Mutating an antibody Fv against the bacterial Clp protease adapter ClpS

The target, ClpS: MSGNNDRREDGSLLTRKRSKTRRPSRFKVLLHNDDFTSMEFVVAVLQQIFHMEGGRATQVMLQVHNTGIGVAGIYPHSIAETKVTQVLSAARRSEHPLQCSMEPE

The starting antibody: VH: QVQLVQSGAEVKKPGASVKVSCKASGYTFTGYIIHWVRQAPGQGLEWMGRINPRKGTAKYAPRLQDRVTMTRDTSTSTVYMELSSLRSEDTAVYYCARYNLYPLDYWGQGTTVTVSS VL: DVVMTQSPLSLPVTLGQPASISCKSSQSLLENKVINFLNWFQQRPGQSPRRLIYEASNRASGVPDRFSGSGSGTDFTLKISRVEAEDVGVYYCMQDLRYSYTFGQGTRLEIK

A model of the two together, with the target as the first chain:
């Protein structure tokens, strides 16, 4: 009936339109600059983990290098967590100090 | 294109040492770890260790750590693996392989080392 | 060390038929409930090994889609949906979660 609004039951709750509705949150996944991670590795991360084409991956890598931070993608919470874990695990195994975080859009 | 080109075959006597080179090209040499893997005749693959060419630091398989040394020369984009006090069971093909985002994406052609009296 | 056990060790297959290779590890390879540190390599006769699969299920660049990997934790499988003549060789699983990295014994695939 009133499919939008509430935890209840009859018709008035549509008024109901004041009901508390929460939208799914999306999260930015951020790469952080450091003095030691190679630009080539950052591009590889963007292409392979975030599926960027080479031109865009290079632009984002340069943004990270020049401004200190770059957005690698925007995802629902669980996917953003997976992406952060993939980046940090890859960096550790390649002995790069690359940092990666997530924050609400 | 990424290439790892290794030095040629070696024949050695027991107790000697061997030093195998692996020259890298087509990528930023210091940005990637190089691993060494060997394969005795008719046998499987055995991990020997790895070197960080930026730092020059290495980690070795415990069974070999008393006999193996890995070094690099950044001016020639080359890593080296030296195995000392050779025994007949060290007869194998020795491979270098690159570790990037994902393990061992490019392998050298292999270097045959034969240890015989 | 993490022990990697493959089966079968010898796998004769009719051309065009599927093939399946099992790999079991003595310890879980699943890190952070997300990533399995399990890889598959192919070694054709007389050649260097070639990476097929990383993180248990991801095909490496240039690997045909008839190759697929599956499994998690301690049990993993490599499948070839339709074996071709060029698939002859030895297949190795490898863990890269803990040093020393370790390989399975290898599975020799042959066309019969």
């Amino acid at each position: 009936m009133s499919g939008n609004n509430d935890r209840r039951e009859d018709g008035s709750l549509l008024t109901r339109k004041r009901s508390k509705t929460r939208r799914p949150s999306r999260f930015k996944v951020l790469l952080h600059n450091d003095d030691f991670t190679s630009m080539e590795f950052v591009v590889a991360v963007l292409q392979q983990i975030f599926h960027m084409e080479g031109g865009r991956a290079t632009q984002v890598m340069l943004q990270v290098h020049n401004t200190g931070i770059g957005v690698a993608g925007i995802y629902p919470h669980s996917i953003a967590e997976t992406k952060v874990t993939q980046v940090l695990s890859a960096a550790r195994r390649s002995e790069h100090p690359l940092q990666c975080s997530m924050e609400p859009e | 294109q990424v290439q790892l080109v290794q030095s040629g075959a070696e024949v050695k006597k027991p107790g000697a040492s061997v030093k195998v080179s692996c020259k890298a090209s087509g990528y930023t040499f210091t940005g990637y770890i190089i691993h060494w893997v060997r394969q005795a005749p008719g046998q499987g693959l055995e991990w020997m260790g790895r070197i960080n060419p930026r730092k020059g630091t290495a980690k070795y398989a415990p069974r070999l750590q008393d006999r193996v040394t890995m070094t690099r020369d950044t001016s020639t984009s080359t890593v080296y693996m030296e195995l000392s006090s050779l025994r007949s069971e060290d007869t194998a093909v020795y491979y270098c392989a690159r570790y990037n985002l994902y393990p061992l994406d490019y392998w050298g052609q292999g270097t045959t080392v034969t240890v015989s009296s | 060390d993490v022990v990697m056990t493959q089966s079968p060790l010898s796998l004769p297959v009719t051309l065009g038929q599927p093939a399946s290779i099992s790999c079991k590890s003595s310890q879980s390879l699943l890190e952070n409930k997300v990533i399995n540190f399990l890889n598959w390599f192919q070694q054709r006769p007389g050649q260097s090994p070639r990476r097929l699969i990383y993180e248990a299920s991801n095909r490496a660049s240039g690997v045909p889609d008839r190759f697929s990997g599956s499994g998690s934790g301690t049990d993993f499988t490599l499948k070839i949906s339709r074996v071709e003549a060029e698939d002859v060789g030895v297949y190795y699983c490898m863990q890269d979660l803990r040093y020393s990295y370790t390989f399975g014994q290898g599975t020799r695939l042959e066309i019969k």

The site on ClpS was mostly helical, with residues drawn from the stretches Glu40 to Ile49 and His77 to Ser94, and with Ser38 and Glu95 in adjoining loops. It mixed nonpolar side chains with polar and charged ones. All structures and binding effects described here were computed, not measured. Residues are numbered sequentially along each chain, without an antibody numbering scheme.

Each step mutated the parent sequence, meaning the best design so far. The starting antibody could not be placed reliably on ClpS, so its contacts were unknown.

The first step combined heavy-chain Asn52Arg in CDR-H2, heavy-chain Tyr99Trp in CDR-H3 and light-chain Ile35Lys in CDR-L1, and predicted affinity went down. The mutations added positive charge and a larger ring, but neither antibody had a dependable pose to show which change mattered. All were discarded.

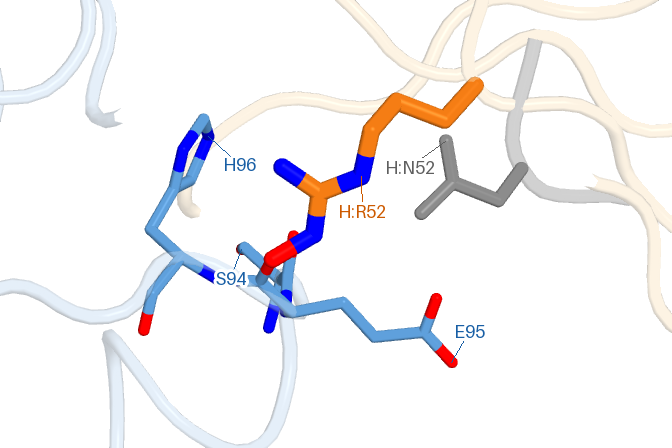
Heavy-chain Asn52Arg is shown with ClpS Ser94, Glu95 and His96, with the old side chain gray, the new one orange and target residues blue. Dashes in these pictures mark polar contacts in a single prediction; a bond that most other predictions lack is treated as absent in the text.

The antibody bearing heavy-chain Asn52Ser alone was predicted to underperform the parent sequence. Serine is polar like asparagine but has a shorter reach. With the placement still uncertain, no lost contact could be identified, and asparagine stayed.

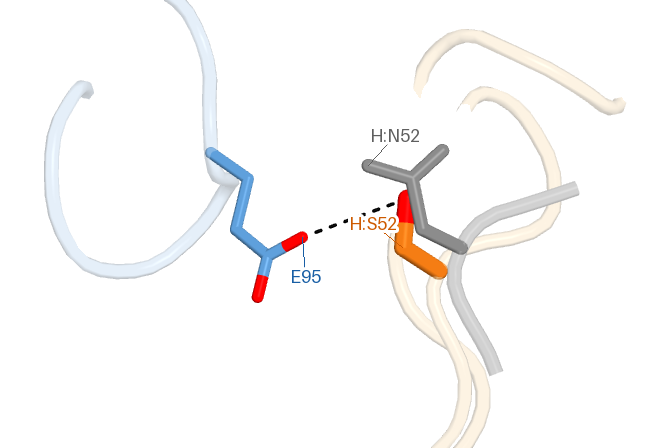
Heavy-chain Asn52Ser is shown with ClpS Glu95.

For modelled binding, the light-chain combination of Ile35His, framework Tyr54Arg and CDR-L3 Leu97Gly was harmful. It traded hydrophobic and aromatic side chains for polarity, charge and flexibility. No trustworthy structure tied the loss to any of these, and the set was dropped.

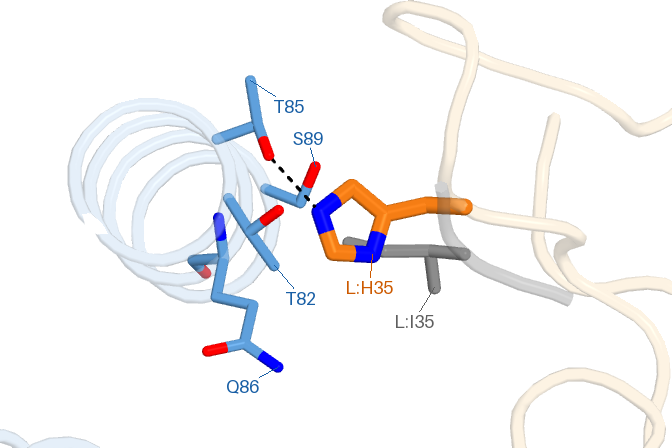
Light-chain Ile35His is shown with ClpS Thr82, Thr85, Gln86 and Ser89.

Next came light-chain Asp96Gln in CDR-L3. Relative to the parent sequence, computed affinity was lowered. The mutation removed a negative charge, which may have been useful, although the poses were too uncertain to name a partner. Aspartate was retained.

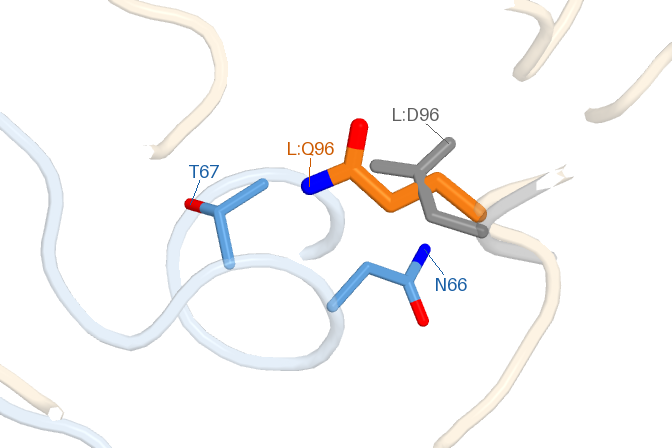
Light-chain Asp96Gln is shown with ClpS Asn66 and Thr67, with the old antibody laid onto the new pose.

If light-chain Val34Gln were made, the prediction ran, binding would be compromised. This put a longer, polar side chain at a small nonpolar position in CDR-L1. The unsettled complex offered no explanation, and the mutation was left behind.

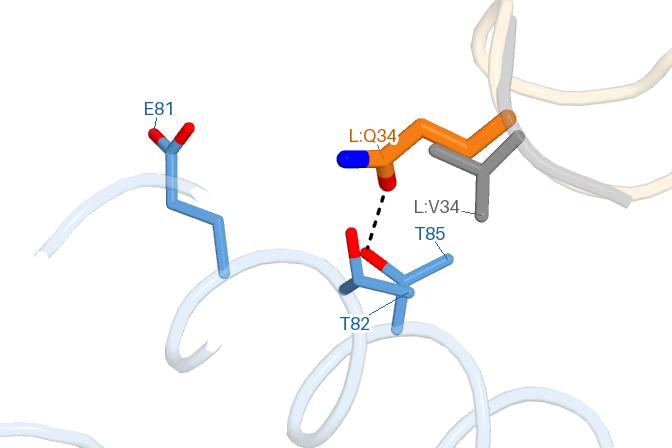
Light-chain Val34Gln is shown with ClpS Glu81, Thr82 and Thr85.

With heavy-chain Ile33Met in CDR-H1 and heavy-chain Tyr99Lys, predicted affinity fell. Both new side chains were long and flexible, and lysine added a charge. Their effects could not be separated or traced to contacts, and neither was kept.

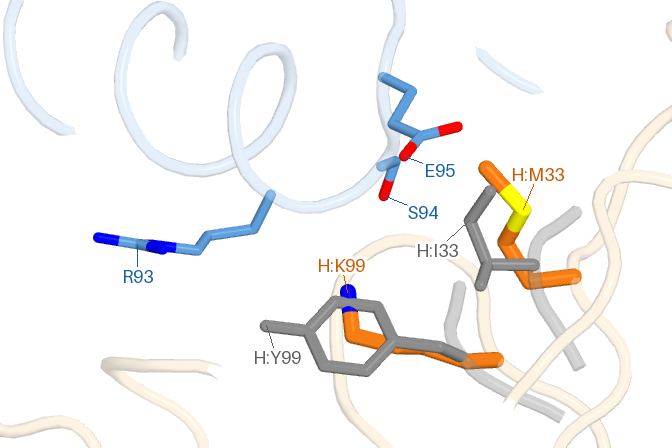
Heavy-chain Ile33Met and Tyr99Lys are shown with ClpS Arg93, Ser94 and Glu95.

The antibody carrying heavy-chain Arg54Asp and Pro103Gly did worse than the parent sequence in the calculation. One mutation reversed a charge in CDR-H2, and the other probably loosened CDR-H3. Again there was no reliable pose to interpret, so the starting antibody remained the parent sequence.

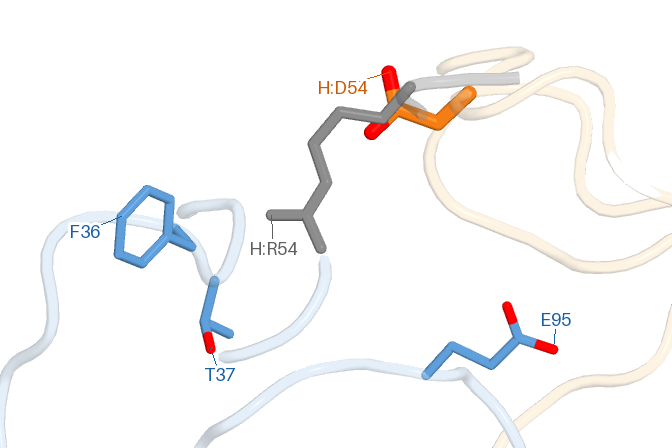
Heavy-chain Arg54Asp is shown with ClpS Phe36, Thr37 and Glu95.

For predicted binding, heavy-chain Tyr99Leu on its own was highly beneficial. The complex now had a well-defined pose, in which the leucine, at the base of CDR-H3, rested against ClpS Arg93 and Ser94. Arginine has a nonpolar stem beneath its charged tip, and a compact aliphatic side chain may have fitted against it better than a tyrosine ring. The earlier results with bulky tryptophan and charged lysine were compatible with this reading, though both involved other mutations. This design became the parent sequence.

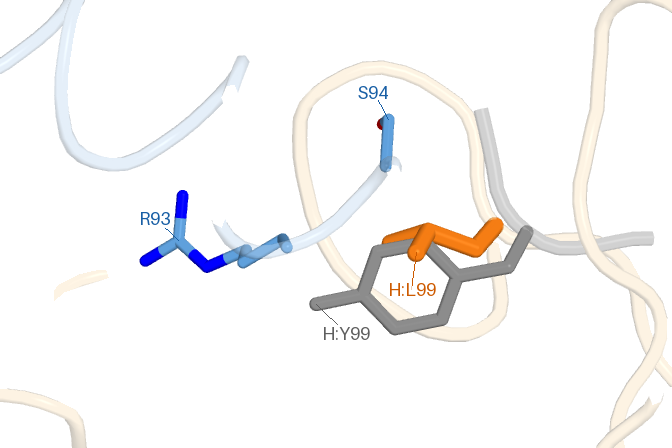
Heavy-chain Tyr99Leu is shown with ClpS Arg93 and Ser94.

The following step made heavy-chain Ile33Leu, and computed affinity was neither clearly raised nor lowered. Both isomers lay against ClpS Ser94 and Glu95. Nearby, heavy-chain Arg50 lost its hydrogen bond to the backbone of ClpS Arg93, and heavy-chain Lys59 lost its salt bridge to ClpS Glu95. Light-chain Tyr99 gained a hydrogen bond to that glutamate, perhaps offsetting the losses. Isoleucine stayed.

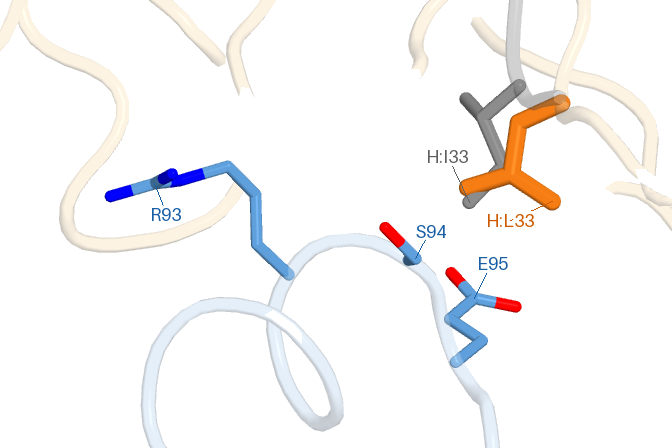
Heavy-chain Ile33Leu is shown with ClpS Arg93, Ser94 and Glu95.

When heavy-chain Gly31Asn, Tyr32His and Tyr102Phe were made together, binding was expected to improve. In CDR-H1, Gly31 had only grazed ClpS His96, whereas Asn31 formed a hydrogen bond to ClpS Glu40. Heavy-chain Tyr32 had both touched and hydrogen-bonded to that glutamate, but His32 made no lasting contact. In CDR-H3, Tyr102 had leaned on ClpS Arg93, while Phe102 met ClpS Ile49, a natural partner for a ring without a hydroxyl. Heavy-chain Pro103 gained contact with ClpS Arg93, and the salt bridge from heavy-chain Lys59 to ClpS Glu95 was lost. No single mutation could be credited, and all three were carried forward.

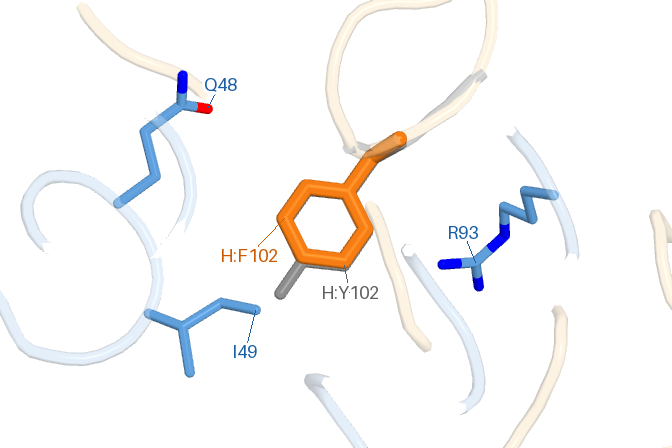
Heavy-chain Tyr102Phe is shown with ClpS Gln48, Ile49 and Arg93.

Heavy-chain Ile33Leu was then tried on this new parent sequence, and predicted affinity went down. Isoleucine had contacted ClpS Ser94 and Glu95, but leucine reached only Glu95. Heavy-chain Arg50 again lost its hydrogen bond to the ClpS Arg93 backbone, this time with nothing gained in return. The mutation was rejected, showing that a change tolerated in one background can be costly in another.

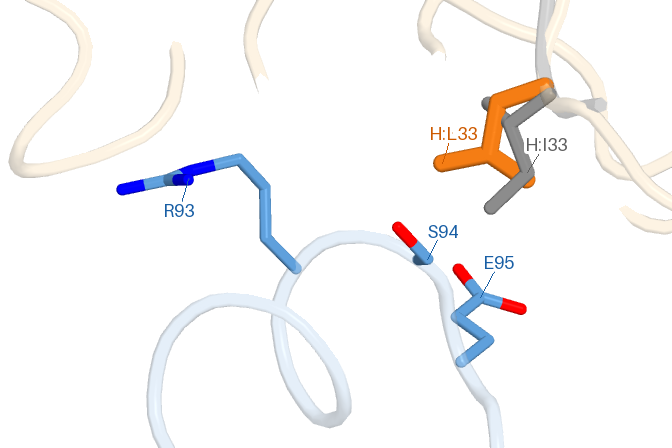
Heavy-chain Ile33Leu is drawn with ClpS Arg93, Ser94 and Glu95.

The antibody bearing heavy-chain Phe102Val was predicted to bind less well than the parent sequence. Phenylalanine had rested on ClpS Ile49, whereas valine merely brushed ClpS Arg93. Valine is also hydrophobic, so the likely shortcoming was its reach. Phenylalanine was kept.

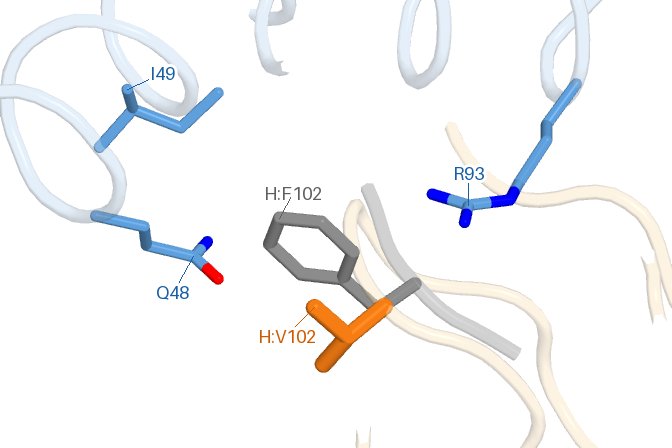
Heavy-chain Phe102Val is shown with ClpS Gln48, Ile49 and Arg93.

For computed binding, pairing heavy-chain Pro103Tyr with light-chain Glu55Trp in CDR-L2 was detrimental. The proline had lain against ClpS Arg93, and the glutamate had formed a salt bridge with it. The new tyrosine found no stable partner, and the tryptophan rested on ClpS Gln86. Heavy-chain Phe102 gained contact with ClpS Gln48, but heavy-chain Leu99 came away from ClpS Arg93 and Ser94, and the backbone of heavy-chain Leu101 lost its hydrogen bond to that arginine. Dismantling the surroundings of Arg93 probably outweighed the new packing, though neither mutation could be blamed alone. Both were dropped.

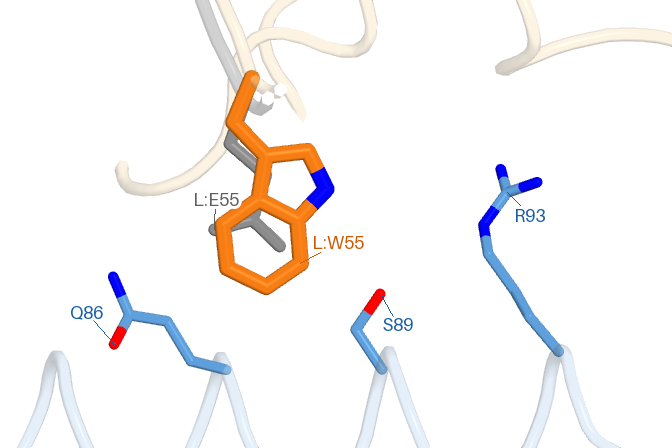
Light-chain Glu55Trp is shown with ClpS Gln86, Ser89 and Arg93.

Light-chain Val34Tyr and Ile35Val came next. Relative to the parent sequence, modelled affinity was raised. Val34 had touched ClpS Thr85, while the tyrosine lay along ClpS Ser78, Glu81 and Thr82 and hydrogen-bonded to Glu81. At light-chain position 35, valine preserved the contacts of isoleucine with ClpS Thr85 and Gln86. The ring's wider coverage of the helix was a plausible source of the gain, but it was not tested alone. Both mutations entered the parent sequence.

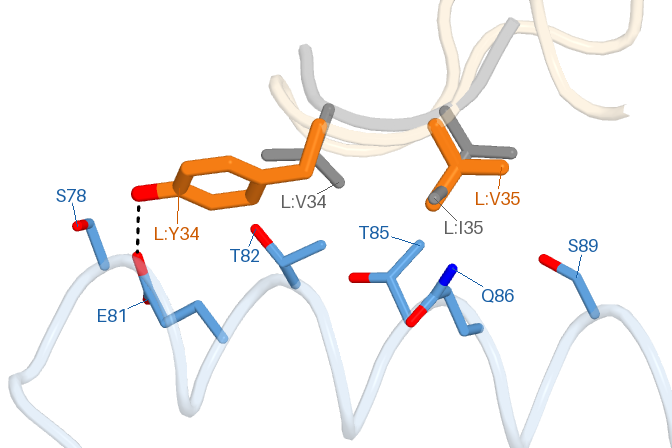
Light-chain Val34Tyr and Ile35Val are shown with ClpS Ser78, Glu81, Thr82, Thr85, Gln86 and Ser89.

If heavy-chain Asn100Trp were made, the calculation suggested, binding would be about the same. This CDR-H3 asparagine had scarcely reached ClpS Gln48. Tryptophan spread over ClpS Glu40, Phe41 and Ala44, and its backbone hydrogen-bonded to ClpS Ser94. The contacts did not explain why this larger footprint brought no benefit, and the mutation was not adopted.

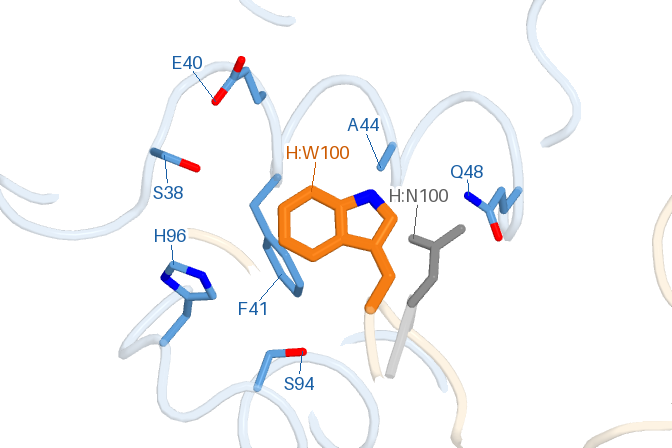
Heavy-chain Asn100Trp is shown with ClpS residues including Glu40, Phe41, Ala44, Gln48 and Ser94.

With light-chain Phe37Leu in CDR-L1, predicted affinity went up. Phenylalanine had pressed against ClpS Ser89 and Arg93, whereas leucine only skimmed these and Arg92. The new contacts arose elsewhere in the light chain: Glu31 met ClpS Thr85, Glu55 met ClpS Gln86, and the Leu97 backbone hydrogen-bonded to ClpS Arg92. Light-chain Tyr34 lost its hydrogen bond to ClpS Glu81. Removing bulk may have let the neighbouring residues settle closer to the helix, and the mutation was kept.

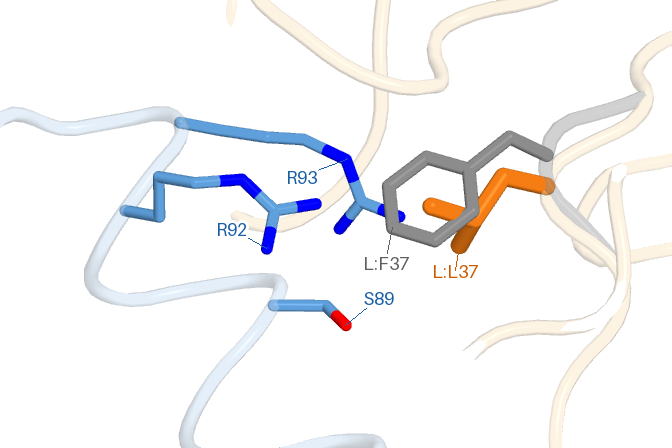
Light-chain Phe37Leu is shown with ClpS Ser89, Arg92 and Arg93.

The best design overall thus carried heavy-chain Gly31Asn, Tyr32His, Tyr99Leu and Tyr102Phe, with light-chain Val34Tyr, Ile35Val and Phe37Leu. Its interface was modelled with confidence, and it was predicted to bind far better than the starting antibody.

Its sequence: VH: QVQLVQSGAEVKKPGASVKVSCKASGYTFTNHIIHWVRQAPGQGLEWMGRINPRKGTAKYAPRLQDRVTMTRDTSTSTVYMELSSLRSEDTAVYYCARLNLFPLDYWGQGTTVTVSS VL: DVVMTQSPLSLPVTLGQPASISCKSSQSLLENKYVNLLNWFQQRPGQSPRRLIYEASNRASGVPDRFSGSGSGTDFTLKISRVEAEDVGVYYCMQDLRYSYTFGQGTRLEIK

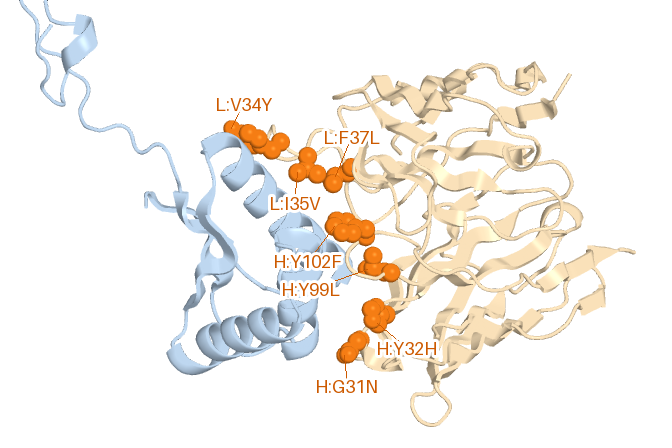
The whole final complex is shown with ClpS pale blue, the antibody pale orange and the side chains that differ from the start as orange spheres.

Taken together, the predictions favored a binder that surrounded ClpS Arg93 with both nonpolar and acidic groups. Leucine at heavy-chain 99 and proline at heavy-chain 103 supplied packing, the heavy-chain Leu101 backbone supplied a hydrogen bond, and light-chain Glu55 and Asp96 supplied salt bridges. Nearby charges were also paired in the final model. ClpS Glu95 met heavy-chain Arg50, Asn52 and a restored bridge from Lys59, with heavy-chain Ile33 alongside. ClpS Arg92 met light-chain Glu31, although the like charge of light-chain Arg98 remained close.

Beyond this core, the predictions favored leucine at heavy-chain 101 on the nonpolar patch around ClpS Phe41, Val45 and Ile49, and a ring at heavy-chain 102 large enough to reach Ile49. In the light chain, they favored tyrosine at 34 together with valine at 35 along the helix, and leucine over phenylalanine at 37. They argued against shrinking heavy-chain 102 to valine, swapping heavy-chain Ile33 for leucine, or replacing the partners of ClpS Arg93 with bulky aromatics, and they gave no reason to assume that added contact alone would improve binding.